The target is the molybdopterin synthase sulfur carrier subunit from Arenicella, possibly a single domain of it.

Target sequence: MIKVRLFAHLRELAGTDTLEIPIGVMRTTGDLLDGLTPYAPSALIEALDDQSAMISVDQRYAGWEAPLHDGAEVGILPPVSGG

Starting nanobody, numbered sequentially along the chain: QVQLVESGGGLVQAGGSLRLSCAASGSIFNIVMMGWYRQAPGKQRELVAVIMDEGAAFYADSVEGRSTISSDNAKNTVYLQLSSLKPEDTAVYYCNALQPNPDNPGKLDAYWGQGTQVTVSS

All structures here are computed, and each effect on binding comes from a calculation rather than an experiment.

## Round 1: Leu98Thr/Lys107Arg

Versus the running best, for now the starting design, Leu98Thr/Lys107Arg is predicted to bind about equally well. In CDR3, Leu98 rests against target Pro78 and Gly82, while Lys107 only grazes target Gly83. Neither replacement holds a steady contact, and binder Leu108 loses its contact with target Gly82 and its backbone hydrogen bond to Gly83. These losses seem to cost little, but the pair is not kept.

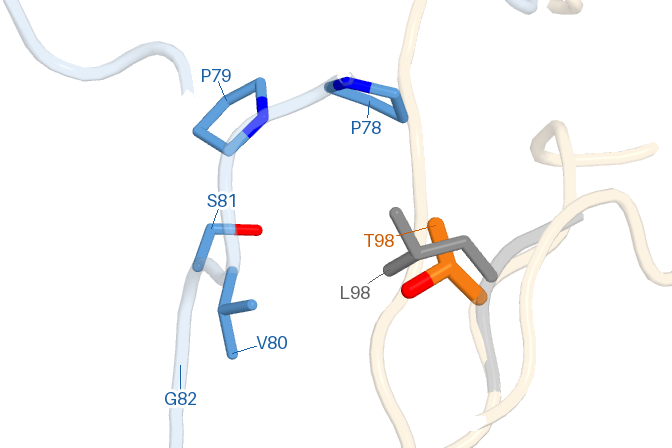
Leu98Thr beside target Pro78 to Gly82, with the old side chain gray, the new one orange and target residues blue. Only one of the repeated predictions is pictured each time, with dashes for its possible hydrogen bonds; a bond that most other predictions lack is treated as absent in the text.

## Round 2: Ala57Thr/Leu108Gln

Judged against the running best, Ala57Thr/Leu108Gln confers improved predicted binding. Position 57 in CDR2 just brushes target Gln59 with either side chain. In CDR3, Gln108 gives up leucine's contact with target Pro78 but retains His9, Gly82 and the backbone bond to Gly83. A polar amide may suit this spot beside a histidine and the chain's end, but no new contact explains the gain, and neither mutation can be credited alone. Both are carried forward.

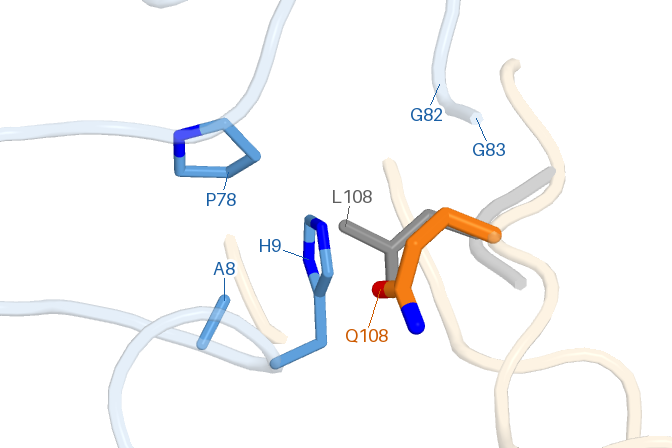
Leu108Gln with target Ala8, His9, Pro78, Gly82 and Gly83.

## Round 3: Ala56Tyr

Given Ala56Tyr, the model expects improved binding. Alanine at this CDR2 position reaches only target Phe7. Tyrosine lies against target Arg5, Phe7, Gln59 and Leu77, and hydrogen-bonds to target Ser56. Nearby, binder Thr57 gains a backbone hydrogen bond to target Gln59, and binder Phe58 trades target Phe7 for Met54 and Arg60. A broad ring with a polar tip probably suits this mixed surface of the target's strands. Tyr56 joins the running best.

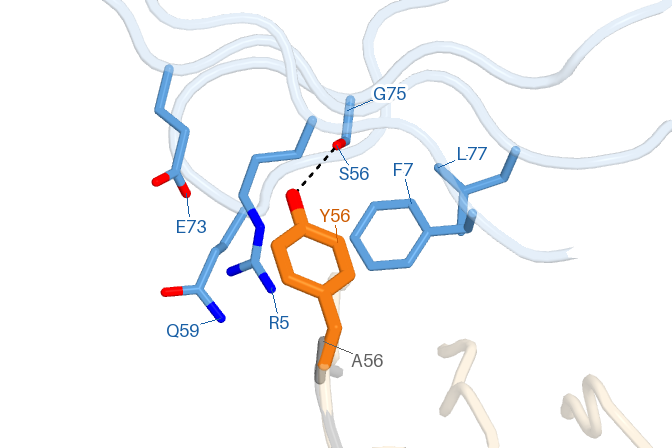
Ala56Tyr with target Arg5, Phe7, Ser56, Gln59 and Leu77.

## Round 4: Leu98Arg

Versus the running best, Leu98Arg is predicted to bind far worse. Arginine keeps leucine's contact with target Pro78, adds Pro79, and hydrogen-bonds to the backbone of Pro79 and Ser81. However, binder Asn96 loses target Val80, and binder Gln108 loses Gly82 and its bond to Gly83. Similar losses at position 108 were tolerated in round 1, so the cost may lie in fitting a long, charged side chain against the target's tail. Leu98 stays.

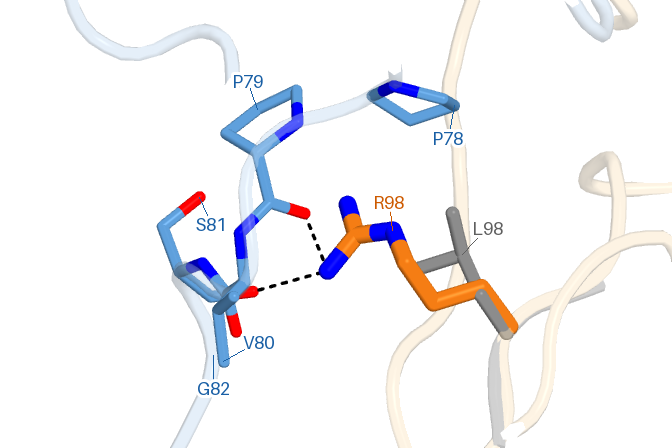
Leu98Arg with target Pro78 to Gly82.

## Round 5: Glu54Ile/Tyr56Pro

Judged against the running best, Glu54Ile/Tyr56Pro confers greatly diminished predicted binding. In CDR2, Ile54 still meets target Phe7 but cannot form glutamate's salt bridge with target Arg11. Pro56 retains only Phe7 of tyrosine's partners, and the contacts that binder Thr57 and Phe58 gained in round 3 disappear. Either mutation could be costly, and both are dropped.

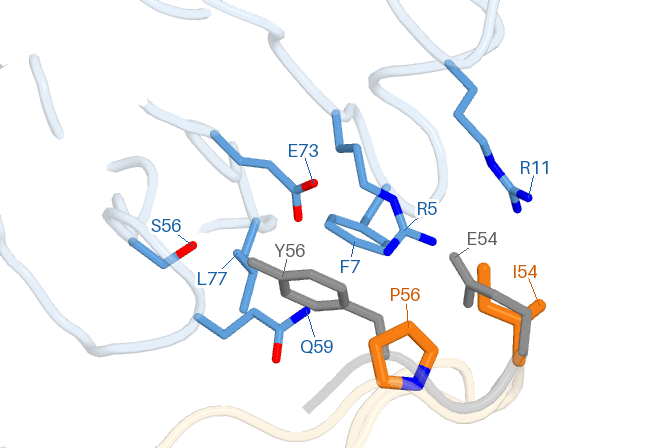
Glu54Ile/Tyr56Pro with target Arg5, Phe7, Arg11, Ser56, Gln59 and Leu77.

## Round 6: Lys107Arg

Given Lys107Arg, now on its own, the model expects essentially unaltered binding. Both side chains are long and positive, and both merely skim target Gly83. This CDR3 position probably sits too far toward the rim for the exchange to matter. Lys107 remains.

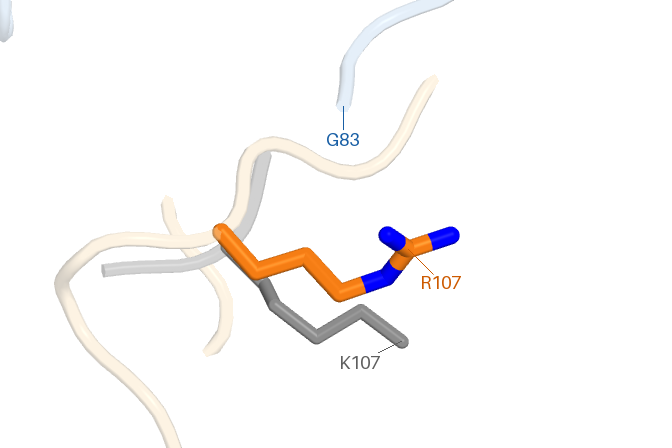
Lys107Arg near target Gly83.

## Round 7: Tyr59Ser

Versus the running best, Tyr59Ser is predicted to bind about as well. This CDR2 residue makes backbone-to-backbone hydrogen bonds with target Gln59 and Tyr61, and serine preserves both. The ring appears dispensable because the main chain does the work. The running best is unchanged.

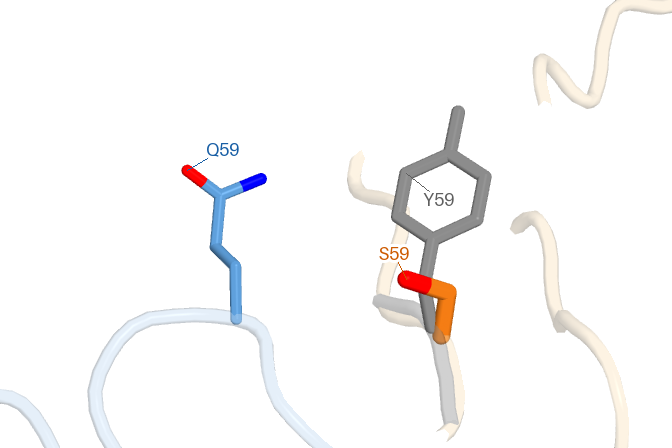
Tyr59Ser beside target Gln59.

## Round 8: Tyr59Ile

Judged against the running best, Tyr59Ile confers diminished predicted binding. The same two backbone bonds survive, while target Leu77 loses contact with binder Tyr56 and gains it with binder Met33. Since serine is tolerated, the missing ring is an unlikely cause. Isoleucine branches next to the backbone and may nudge CDR2 out of position, though the contacts do not settle this. It is not kept.

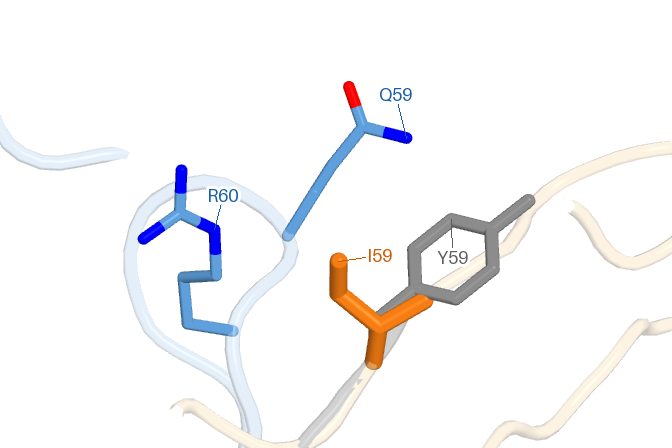
Tyr59Ile beside target Gln59 and Arg60.

## Round 9: Tyr56Ala/Gln108Asp

Given Tyr56Ala/Gln108Asp, the model expects diminished binding. Ala56 touches only target Phe7, and binder Thr57 and Phe58 lose their round 3 gains. Asp108 keeps the backbone bond to target Gly83 and hydrogen-bonds to His9, but gives up glutamine's packing with His9 and Gly82. Undoing round 3 could account for the decline, which leaves aspartate's own effect unknown. Neither is kept.

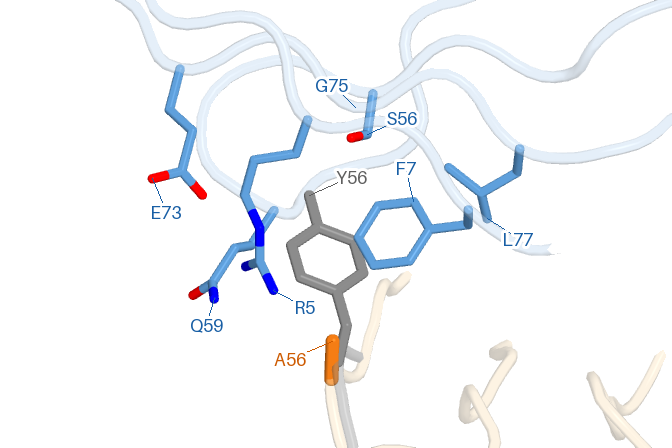
Tyr56Ala with target Arg5, Phe7, Ser56, Gln59 and Leu77.

## Round 10: Gly106Asn

Versus the running best, Gly106Asn is predicted to bind about equally well. Glycine and asparagine alike make only glancing contact with target Gly83. This edge of CDR3 seems to have room for a side chain but little for it to engage. Gly106 stays.

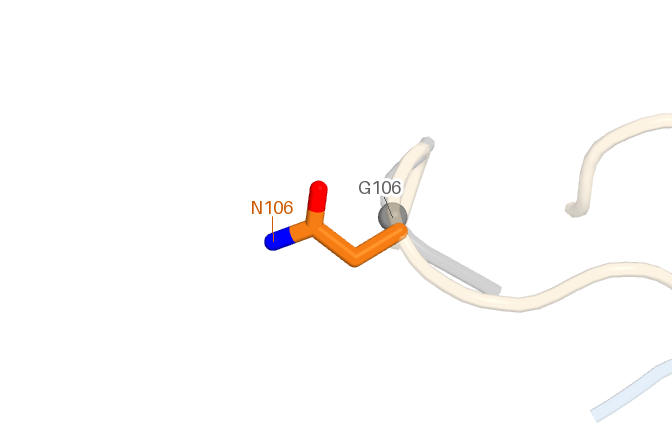
Gly106Asn, with no target residue close enough to be drawn.

## Round 11: Tyr59Phe

Judged against the running best, Tyr59Phe confers no appreciable change in predicted binding. Removing the hydroxyl leaves the backbone bonds to target Gln59 and Tyr61 intact. As with serine, this fits a position that binds through its main chain. Binder Tyr59 is retained.

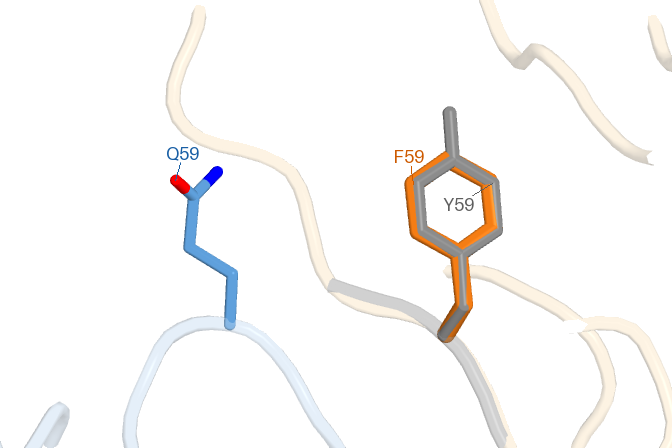
Tyr59Phe beside target Gln59.

## Round 12: Val32Thr

Given Val32Thr, the model expects diminished binding. In CDR1, Val32 sits against target Ala8, whereas threonine hardly reaches it. The two side chains have nearly the same shape, so the likely problem is a hydroxyl replacing a methyl at a nonpolar contact. A new contact between binder Lys107 and target Gly83 does not compensate, and Val32 stays.

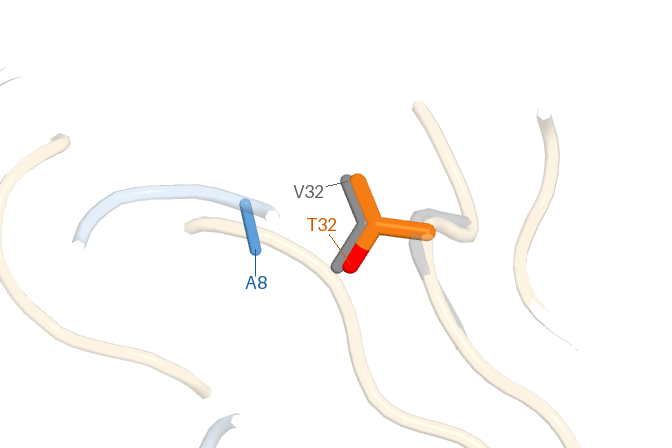
Val32Thr beside target Ala8.

## Round 13: Tyr56Leu

Versus the running best, Tyr56Leu is predicted to bind far worse. Leucine keeps target Arg5 and Phe7 but loses Gln59, Leu77 and the hydrogen bond to target Ser56. Binder Phe58 again shifts from target Met54 and Arg60 to Phe7. Hydrophobic bulk alone appears insufficient here, which points to tyrosine's flat ring, its hydroxyl or both. Tyr56 remains.

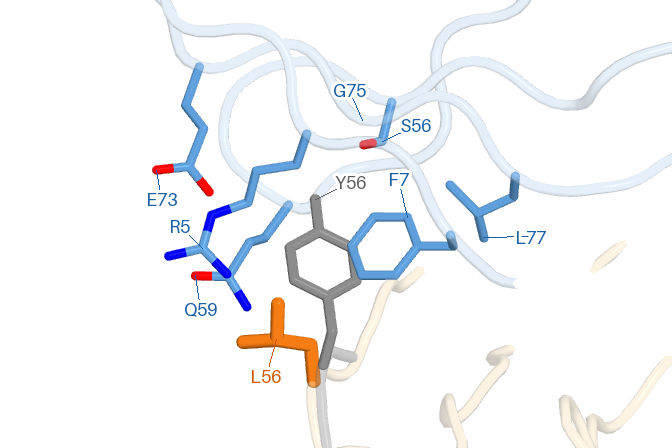
Tyr56Leu with target Arg5, Phe7, Ser56, Gln59 and Leu77.

## Round 14: Met33Glu

Judged against the running best, Met33Glu confers diminished predicted binding. Met33 in CDR1 nestles against target Met54 and Pro78, while glutamate makes only faint contact with these and Leu77. Binder Tyr56 also loses target Leu77, and binder Asn96 loses target Val80. A carboxylate is probably ill suited to this nonpolar patch, which offers no countercharge. Met33 is retained.

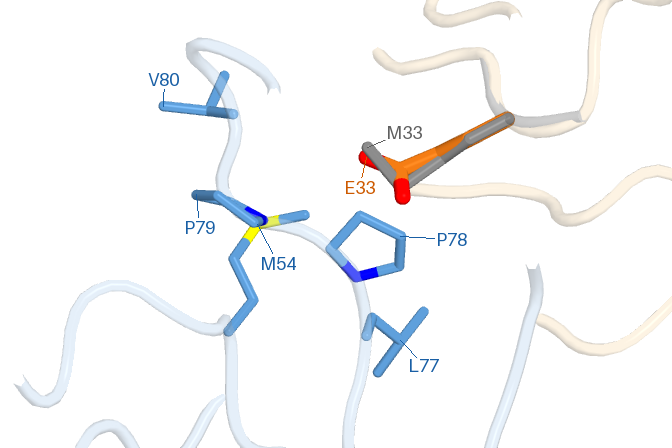
Met33Glu with target Met54 and Leu77 to Val80.

## Round 15: Met52Phe/Tyr56Ser

Given Met52Phe/Tyr56Ser, the model expects greatly diminished binding. In CDR2, Phe52 keeps methionine's contacts with target Phe7 and Leu77 and adds Pro78, while binder Met33 loses target Met54 and Pro78. Binder Ser56 touches target Phe7 and hydrogen-bonds to Arg5 but lacks tyrosine's other partners. New salt bridges, from binder Asp53 to target Arg11 and binder Glu54 to target Arg5, do not rescue the design. Crowding by Phe52 and the loss of Tyr56 may both contribute, and the pair is dropped.

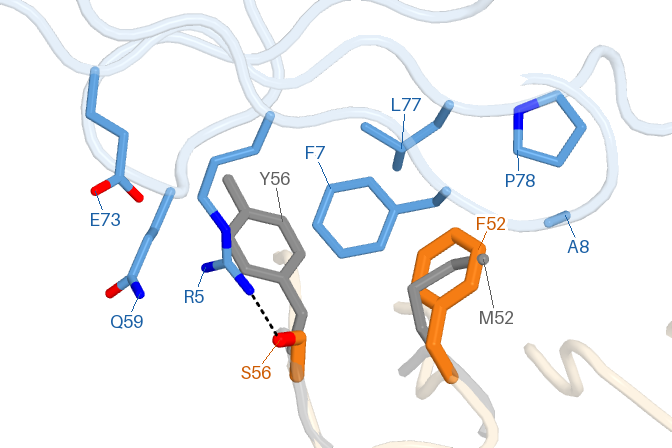
Met52Phe/Tyr56Ser with target Arg5, Phe7, Gln59, Leu77 and Pro78.

## Round 16: Phe58His/Gln108Asn

Versus the running best, Phe58His/Gln108Asn is predicted to bind far worse. Phe58 in CDR2 spans target Met54, Ser56, Gln59, Arg60, Tyr61 and Leu77, and the smaller, more polar histidine loses Met54 and Arg60. The shorter Asn108 retains target Gly82 but loses His9 and the backbone bond to Gly83. Two separate regions loosen at once, so the cost cannot be assigned to either. Neither mutation is kept.

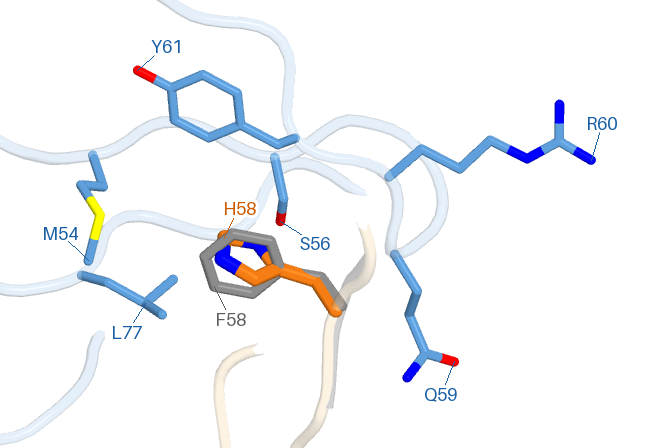
Phe58His with target Met54, Ser56, Gln59, Arg60, Tyr61 and Leu77.

## Round 17: Phe58Met/Ala110Ser

Judged against the running best, Phe58Met/Ala110Ser confers improved predicted binding. Met58 keeps all of phenylalanine's partners, and its flexible, nonpolar chain may fit them more comfortably. In CDR3, Ser110 retains alanine's contact with target Ser81 and adds a hydrogen bond to the backbone of target Val80. Binder Thr57 gains a further hydrogen bond to target Gln59, and binder Met52 reaches target Pro78. The two mutations are not tested separately, and both are carried forward.

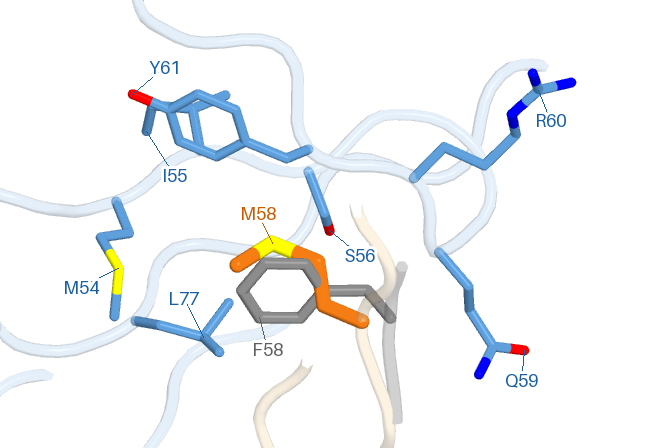
Phe58Met with target Met54, Ser56, Gln59, Arg60, Tyr61 and Leu77.

## What the predictions favor

The overall best design carries Ala56Tyr/Ala57Thr/Phe58Met/Leu108Gln/Ala110Ser. It is predicted to bind far better than the starting nanobody, with a confidently modelled interface.

Final sequence: QVQLVESGGGLVQAGGSLRLSCAASGSIFNIVMMGWYRQAPGKQRELVAVIMDEGYTMYADSVEGRSTISSDNAKNTVYLQLSSLKPEDTAVYYCNALQPNPDNPGKQDSYWGQGTQVTVSS

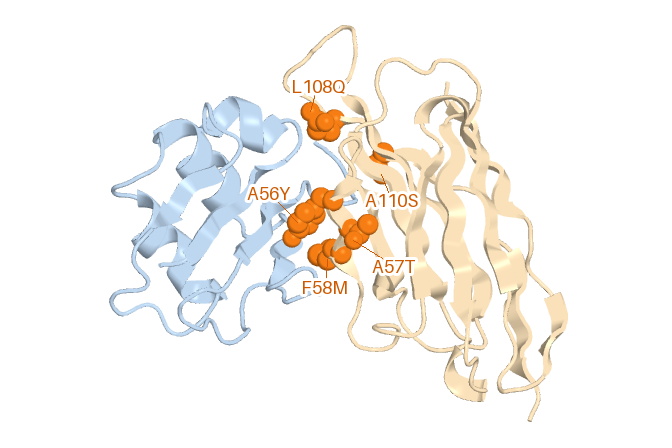
The whole final complex, with the target pale blue, the binder pale orange and side chains that differ from the start as orange spheres.

The predictions favor a CDR2 that covers the target's strands around Phe7, Ser56 and Leu77. Tyrosine at binder position 56 has the clearest support, combining broad packing with a hydrogen bond, and every design that replaces it fares worse. Beside it, a large nonpolar side chain suits position 58, Met52 meets target Phe7, Leu77 and Pro78, and Glu54 pairs with target Arg11, though none of these is tested alone. Binder position 59 contributes its backbone and accepts tyrosine, phenylalanine or serine. In CDR1, positions 32 and 33 favor nonpolar side chains, facing target Ala8 and the Met54 and Pro78 patch respectively.

Along the target's tail, the best model places binder Tyr37 and Trp112 from the framework against Val80, with hydrogen bonds from binder Ser110 and Gln108 to the target's backbone. Binder positions 106 and 107 tolerate the changes tried. The predictions argue against arginine at binder position 98, glutamate at 33, threonine at 32, isoleucine at 59 and leucine at 56, and against adding polar contacts at the expense of existing packing.